Target, a YCII-related domain-containing protein from Actinomycetes (possibly one domain of it): MAEYFLVTQIPGPAWDESRPRREQDGWDEHATFVDGLVNEGVVVFGGPVGDPDFGPALLVFHAENETEIRRCLAGDPWMETILIIEGIQPWSIWVGTPPG

Starting nanobody (VHH), numbered sequentially rather than by an antibody scheme: QVQLVESGGGSVQAGGSLRLSCAASGVTYRIRFIGWFRQAPGKQREFVAAISSRDDTTYYADSVKGRFTITRDNAKNTMYLQMDSLKPEDTAVYYCNALVLRRNGRAYNYWGQGTQVTVSS

Here is the predicted structure of the unmutated complex.
Amino acid sequence: MAEYFLVTQIPGPAWDESRPRREQDGWDEHATFVDGLVNEGVVVFGGPVGDPDFGPALLVFHAENETEIRRCLAGDPWMETILIIEGIQPWSIWVGTPPG
Amino acid sequence: QVQLVESGGGSVQAGGSLRLSCAASGVTYRIRFIGWFRQAPGKQREFVAAISSRDDTTYYADSVKGRFTITRDNAKNTMYLQMDSLKPEDTAVYYCNALVLRRNGRAYNYWGQGTQVTVSS
């Protein structure tokens, strides 16, 4: 049964702070990839946290488990280069209604 | 603050080897990744290799995999890049880089002064 997860990504070893997020290498491929996960319903919503150009990112997943999430993200050209996964946490929604 | 001092650059012929060193000092316990970028004339600075301070996981750009090896000596706060099978396209200024993460998740890079590597055909 699919559940909600908070997936936190932080800048990885190839991040260059002299360039904002959208000017890091491979932004277009990364953005297209993440849009694909949204279209498939695996990512509900997400984006940068704090500073949109230089901060971490949070993605809300609707997935069966952590293993599926890591498999999905392995296709992102930014994974393990520009961004790394800092955490994957199950998220119980007790108040409000998820978008989408 | 983190200070980084590189050494080991120079000139070699294609197929040769060089070993770069980077000594880190200052607030070194905050470093999340330490590694190398390079910049050739007229090109953007590009990632080469890094090692995680947390678990020594190594990362390499595709263009250097199998030829370059990054290692770390924690006792000396020194990182090394062994560069084998060098090609003319490896010619660049190589910068030691430390990535520090602040509590808000923002990354800051600290840079050395750079060391020239020149590979002749």

The site centred on the target's stretch from I10 to R19, which ran from a strand into a long loop, with an uncharged patch at P11 to W15 followed by the acidic D16 and E17. Around it lay the target's loop residues D51, F54 and E80 and the strand residue I84. The starting nanobody met this surface with all three CDRs and with framework residues F37, Q44, R45 and F47. Nothing was tested at the bench, so all structures and binding effects here are computed. Each trial was built on, and compared with, the best design up to that point, called the working design.

Trial 1 was L101T+N109T, both in CDR3. L101 grazed the target's I10 and P11, while N109 lay against the target's E17 and hydrogen-bonded with it through backbone atoms. The pair was predicted to be neutral and was not kept. T101 still brushed I10, and T109 rested on E17 without the hydrogen bonds, which suggested that those bonds were dispensable.

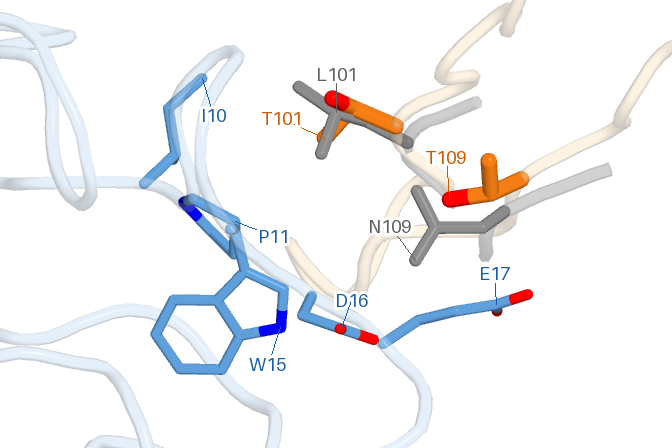
L101T+N109T near target residues I10, P11 and W15 to E17, with old side chains gray, new ones orange and the target blue. Here and below, any dashes link polar atoms that lie close in one sampled model; some don't hold up in repeat predictions, and the text doesn't count them.

Trial 2 combined Y59L in CDR2 with A107W in CDR3. Y59 sat against the target's P13, and A107 against the target's P11. This variant ranked far worse, and it could not be placed on the target with confidence. Tryptophan may not have fitted where alanine did, or leucine may have been a poor substitute for an aromatic ring on proline.

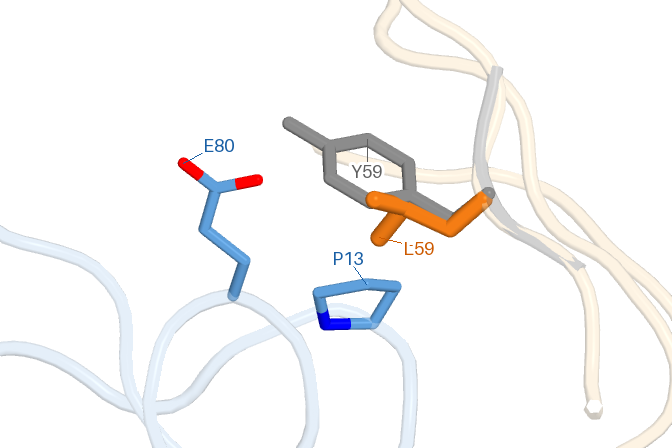
Y59L laid onto the earlier design's pose, with target P13 and E80.

Trial 3 made R54T+N109Y. R54 in CDR2 formed a salt bridge with the target's E86, and N109 was hydrogen-bonded to the target's E17. The mutations were expected to reduce affinity, and no reliable pose emerged. Threonine could not supply the charge pair, and tyrosine may have crowded the target's loop, but the two effects could not be separated.

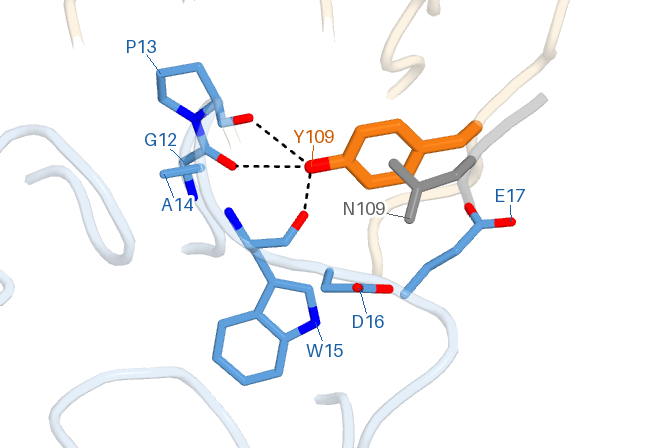
N109Y beside target residues G12 to E17.

Trial 4 tested F33G+R106K. F33 in CDR1 covered the target's G12, P13 and I84, while R106 in CDR3 paired with the target's D51 and lay on its F54. The change was predicted to be strongly deleterious, leaving the binding mode uncertain. Glycine removed a whole ring from a nonpolar patch, a plausible cause. Lysine kept the charge at 106, though it lacked the flat guanidinium group that suits an aromatic neighbour.

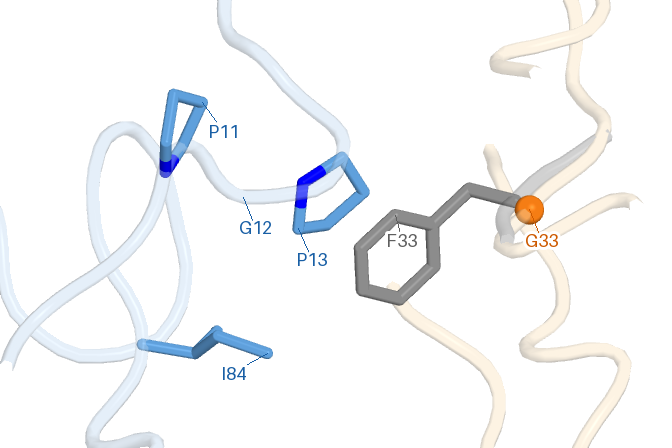
F33G superposed on the earlier design's pose, with target P11, G12, P13 and I84.

In trial 5, Y59N+Y108P replaced the tyrosines that touched the target's P13 and E17, respectively. A large drop in affinity was predicted, and there was no trustworthy complex to inspect. Asparagine offered little nonpolar surface to P13, and proline, with its restricted backbone and missing amide hydrogen, may have distorted CDR3.

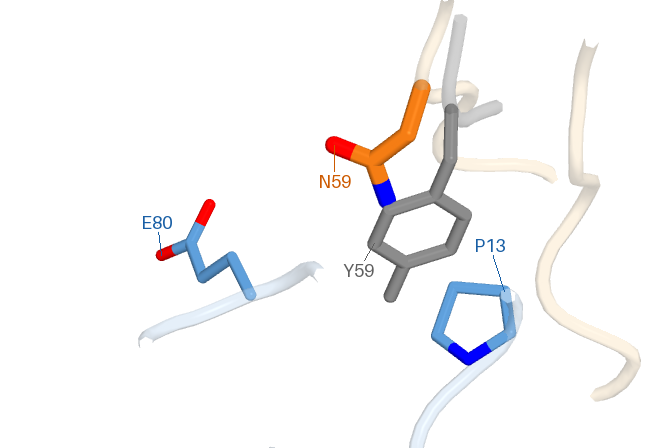
Y59N overlaid on the earlier design's pose, near target P13 and E80.

Trial 6 was the single mutation N109D, at the residue hydrogen-bonded to the target's E17. It ranked worse, with no dependable pose. Aspartate is nearly the same shape as asparagine, so the likely problem was its negative charge next to the target's D16 and E17.

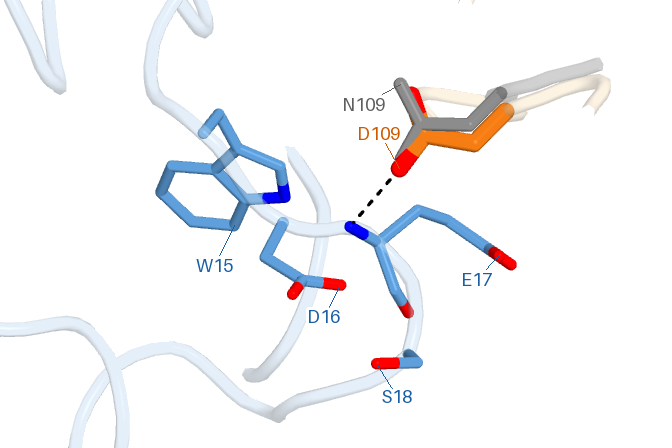
N109D with target W15, D16, E17 and S18.

Trial 7 paired A50Q with N109K. A50 in CDR2 just reached the target's P13, and N109 lay on the target's E17. The design ranked far worse and its placement was unresolved. A lysine might have been expected to suit the acidic loop, but it may have been too long for this spot, or glutamine at 50 may have left too little room for P13.

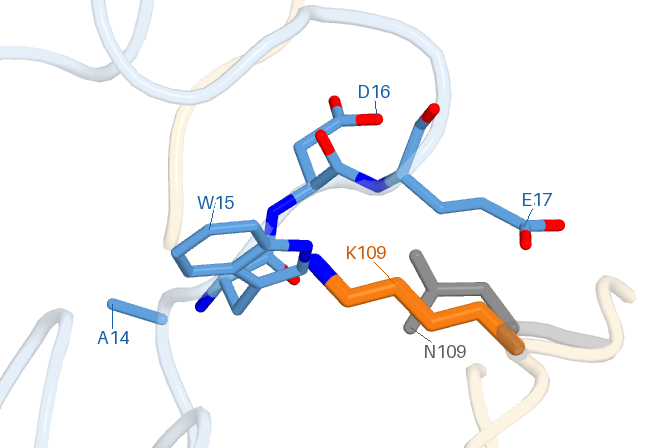
N109K laid onto the earlier design's pose, beside target A14 to E17.

Trial 8 was Y59L+R106M, altering the binder's contact with the target's P13 and its contacts with D51 and F54. These mutations were predicted to be highly deleterious, and no convincing pose was found. Methionine could in principle lie on F54 but could not form a salt bridge with D51. Y59L had also been in trial 2, so it remained an equally possible cause.

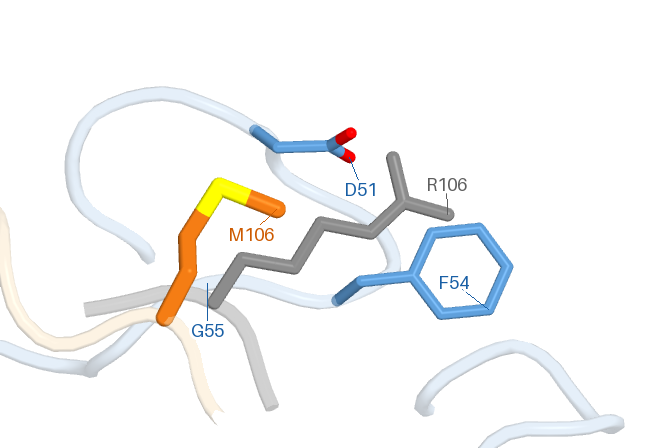
R106M with target D51, F54 and G55.

Trial 9 introduced F33L+L101Y. F33 rested on the target's G12, P13 and I84, and L101 lightly touched the target's I10 and P11. Affinity was expected to fall sharply, and the complex could not be modelled with confidence. Leucine may have covered the patch less well than a flat ring, or tyrosine may have been too bulky at 101.

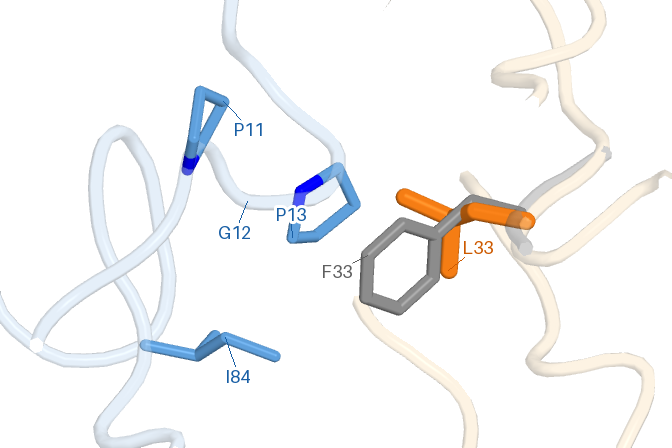
F33L superposed on the earlier design's pose, with target P11 to P13 and I84.

Trial 10 made Y59K+N109S, again at the residues on the target's P13 and E17. The pair was predicted to be beneficial and became the working design. K59 reached the target's E80, S109 stayed against E17, and the binder's R45 gained a backbone hydrogen bond with the target's R19. Lysine probably suited the acidic neighbourhood, and serine was small enough to sit close to the loop, although neither was tested alone.

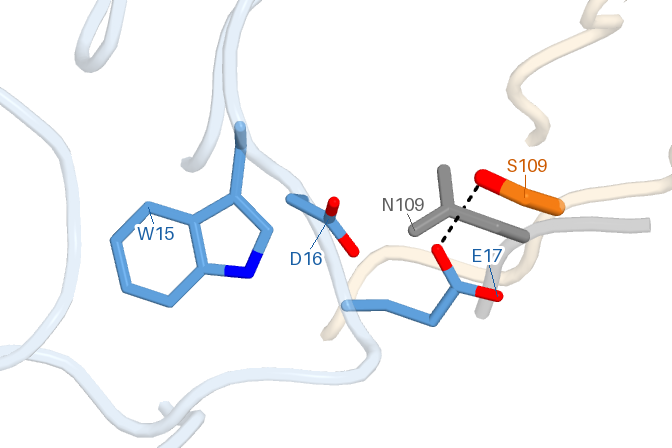
N109S next to target W15, D16 and E17.

Trial 11 was R54K+N104D. In the working design, R54 no longer held a stable contact with the target, and N104 in CDR3 only skimmed the target's P56. The variant ranked better, and both mutations were carried forward. K54 likewise had no lasting partner and D104 still only skimmed P56, so the contacts did not explain the gain.

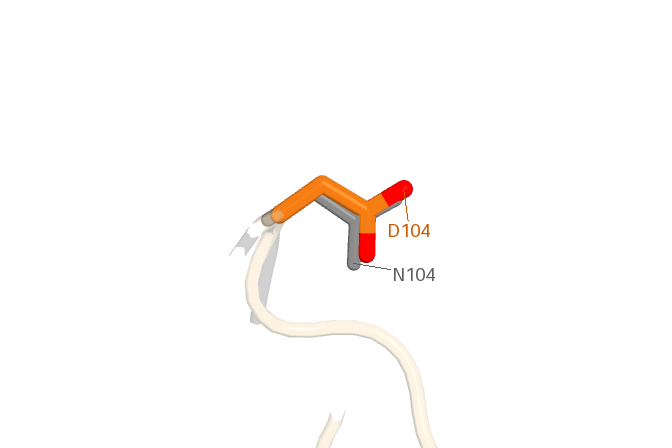
N104D, with no target residue close enough to be drawn.

Trial 12 combined R32L with the reversion S109N. R32 in CDR1 grazed the target's I84, and S109 by now formed a hydrogen bond with the target's E17. The predicted effect was strongly deleterious, with no reliable pose. Asparagine at 109 had been compatible with the starting complex, which cast some suspicion on the loss of R32's positive charge near an acidic surface. Serine may also have mattered more in this background.

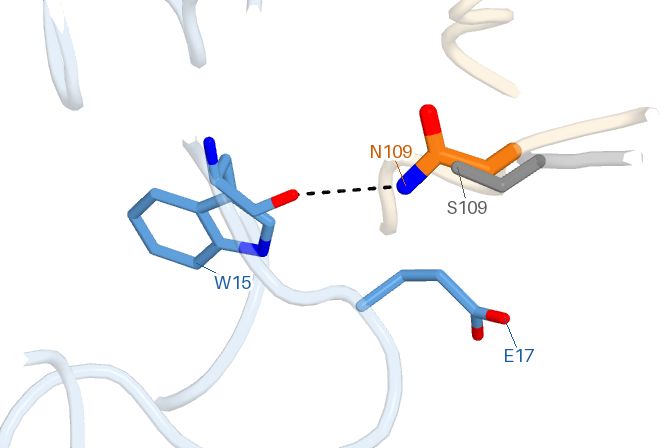
S109N with target W15 and E17.

Trial 13 tested K59Y+L99T. K59 now lay on both P13 and E80 of the target, while L99 in CDR3 made only glancing contact with the target's G12 and W15. The design ranked about the same and was not adopted. Y59 touched P13, E80 and I84, whereas T99 had no consistent contact. The binder's R32 and K54 gained salt bridges with the target's E86, but its R45 and W111 lost hydrogen bonds to the target's S18 and E17, respectively. These shifts may have cancelled out, and tyrosine still appeared workable at 59.

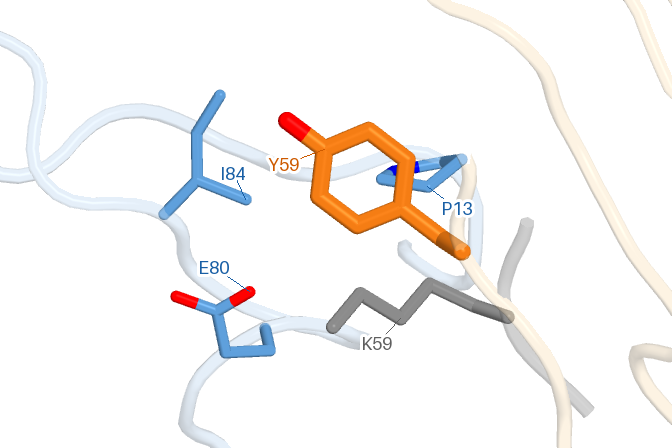
K59Y with target P13, E80 and I84.

Trial 14 was L99K alone, at the leucine that brushed the target's G12 and W15. It was expected to enhance affinity and joined the working design. K99 lay along the target's G12 and P13, hydrogen-bonded to the backbone of W15 and formed a salt bridge with E17. The binder's A107 also came against E17, while the R45 and W111 hydrogen bonds to S18 and E17 were lost. Lysine seemed to fit both characters of this loop, with a hydrocarbon stem for the nonpolar part and an amino group for the backbone oxygen and the acid.

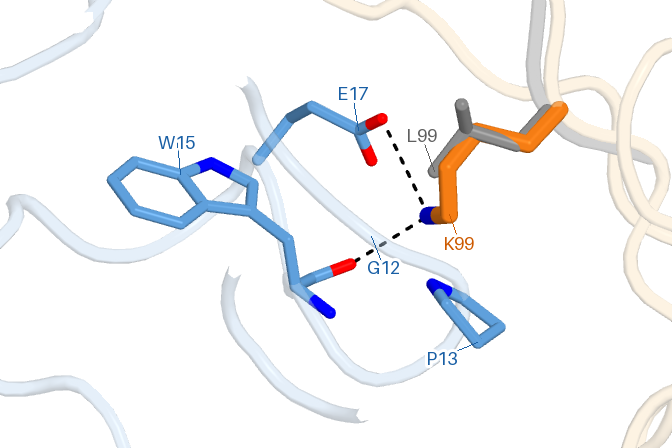
L99K with target G12, P13, W15 and E17.

Trial 15 made K59Y+K99M. K59 contacted the target's P13 and E80, and K99 engaged the target's G12, P13, W15 and E17. The result ranked worse and was set aside. M99 still lay on G12 and P13 but made neither polar interaction. Y59 added I84, the salt bridges from the binder's R32 and K54 to the target's E86 returned, and S109 settled against E17. However, the binder's Q44 and R45 lost their hold on the target's R19, and R45 its salt bridge with D16. Since K59Y had been part of a neutral pair in trial 13, the missing amino group at 99 was the likelier cause.

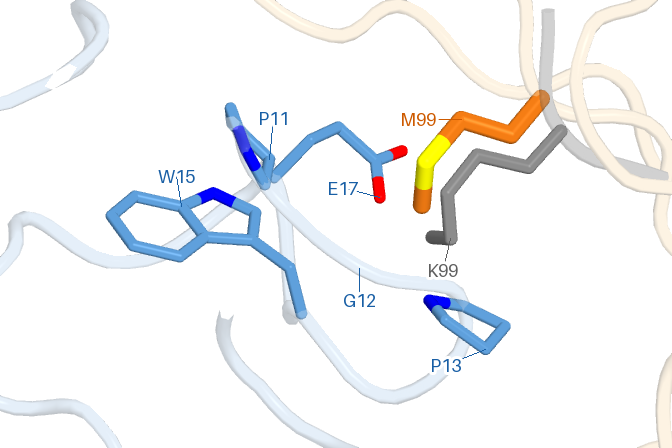
K99M with target P11, G12, P13, W15 and E17.

Trial 16 was R103N, at a CDR3 residue with no persistent target contact. The mutation was predicted to be neutral, and the working design stayed as it was. N103 did not engage the target either, suggesting that a positive charge added little when it had no partner.

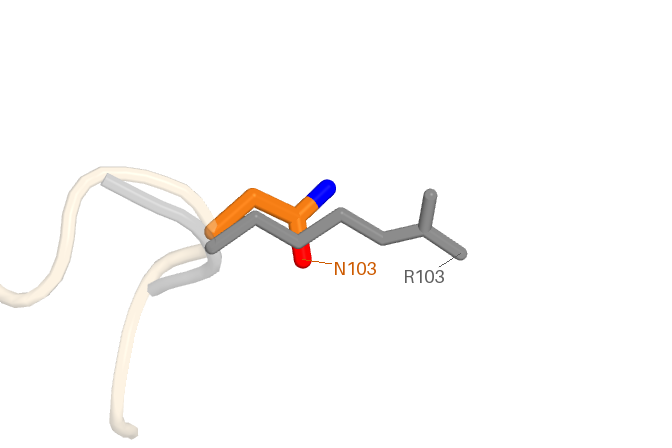
R103N, with no target residue near enough to appear.

Trial 17 was Y108I, where the CDR3 tyrosine by this stage only grazed the target's E17. Affinity was expected to stay about the same, and the mutation was not kept. I108 touched E17 just as lightly. The binder's K99 gave up G12 and its salt bridge with E17, instead hydrogen-bonding to the backbone of the target's P13 and resting on W15, while S109 gained a backbone hydrogen bond with E17. The ring at 108 thus seemed dispensable, and K99 appeared to have more than one way of holding the loop.

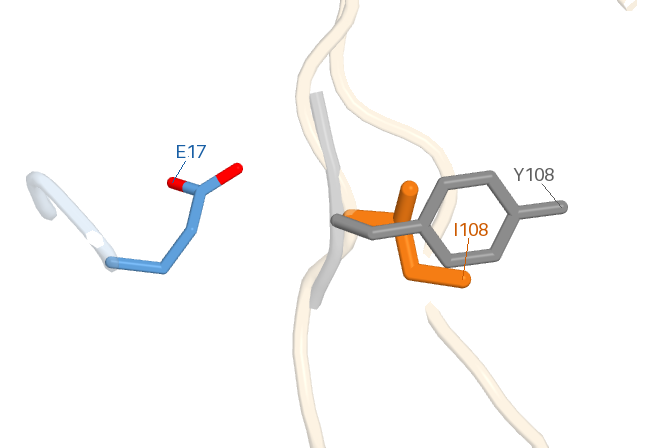
Y108I beside target E17.

The best design overall came from trial 14 and carried R54K+Y59K+L99K+N104D+N109S. It ranked far better than the start, and its interface was predicted with confidence.

Final sequence: QVQLVESGGGSVQAGGSLRLSCAASGVTYRIRFIGWFRQAPGKQREFVAAISSKDDTTKYADSVKGRFTITRDNAKNTMYLQMDSLKPEDTAVYYCNAKVLRRDGRAYSYWGQGTQVTVSS

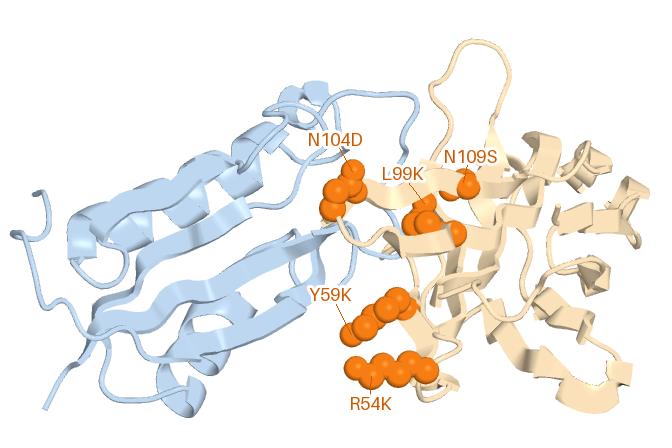
The whole final complex, with the target pale blue, the binder pale orange and the side chains that differ from the start as orange spheres.

The predictions favored a binder that enclosed the target's G12 to A14 in nonpolar side chains and met the nearby acids with well-placed positive charges. The aromatic binder residues F33, F37 and F47 and the small A50 formed that enclosure, with F33 extending to the target's I84, while L101 and A107 covered the target's I10 and P11. Framework residues R45 and Q44 held the target's D16 and R19, and R106 spanned its D51 and F54. Several of these positions were never mutated and the rest only in pairs, so their individual importance remained an inference.

The clearest predicted preference was for lysine at binder position 99, long enough to lie on the target's G12 and P13 and able to bond to the loop's backbone or E17. Position 59 did well with lysine or tyrosine, both able to reach the target's P13 and E80, and position 109 with a small, uncharged polar residue such as serine. Position 103 tolerated asparagine and 108 isoleucine, while K54 and D104 helped as a pair for no visible reason. The predictions argued most directly against an acid at 109. On the weaker evidence of paired mutations, they also disfavored shrinking F33, replacing R32 or R106, leucine or asparagine at 59, methionine at 99, proline at 108, and larger side chains at 50, 101, 107 or 109.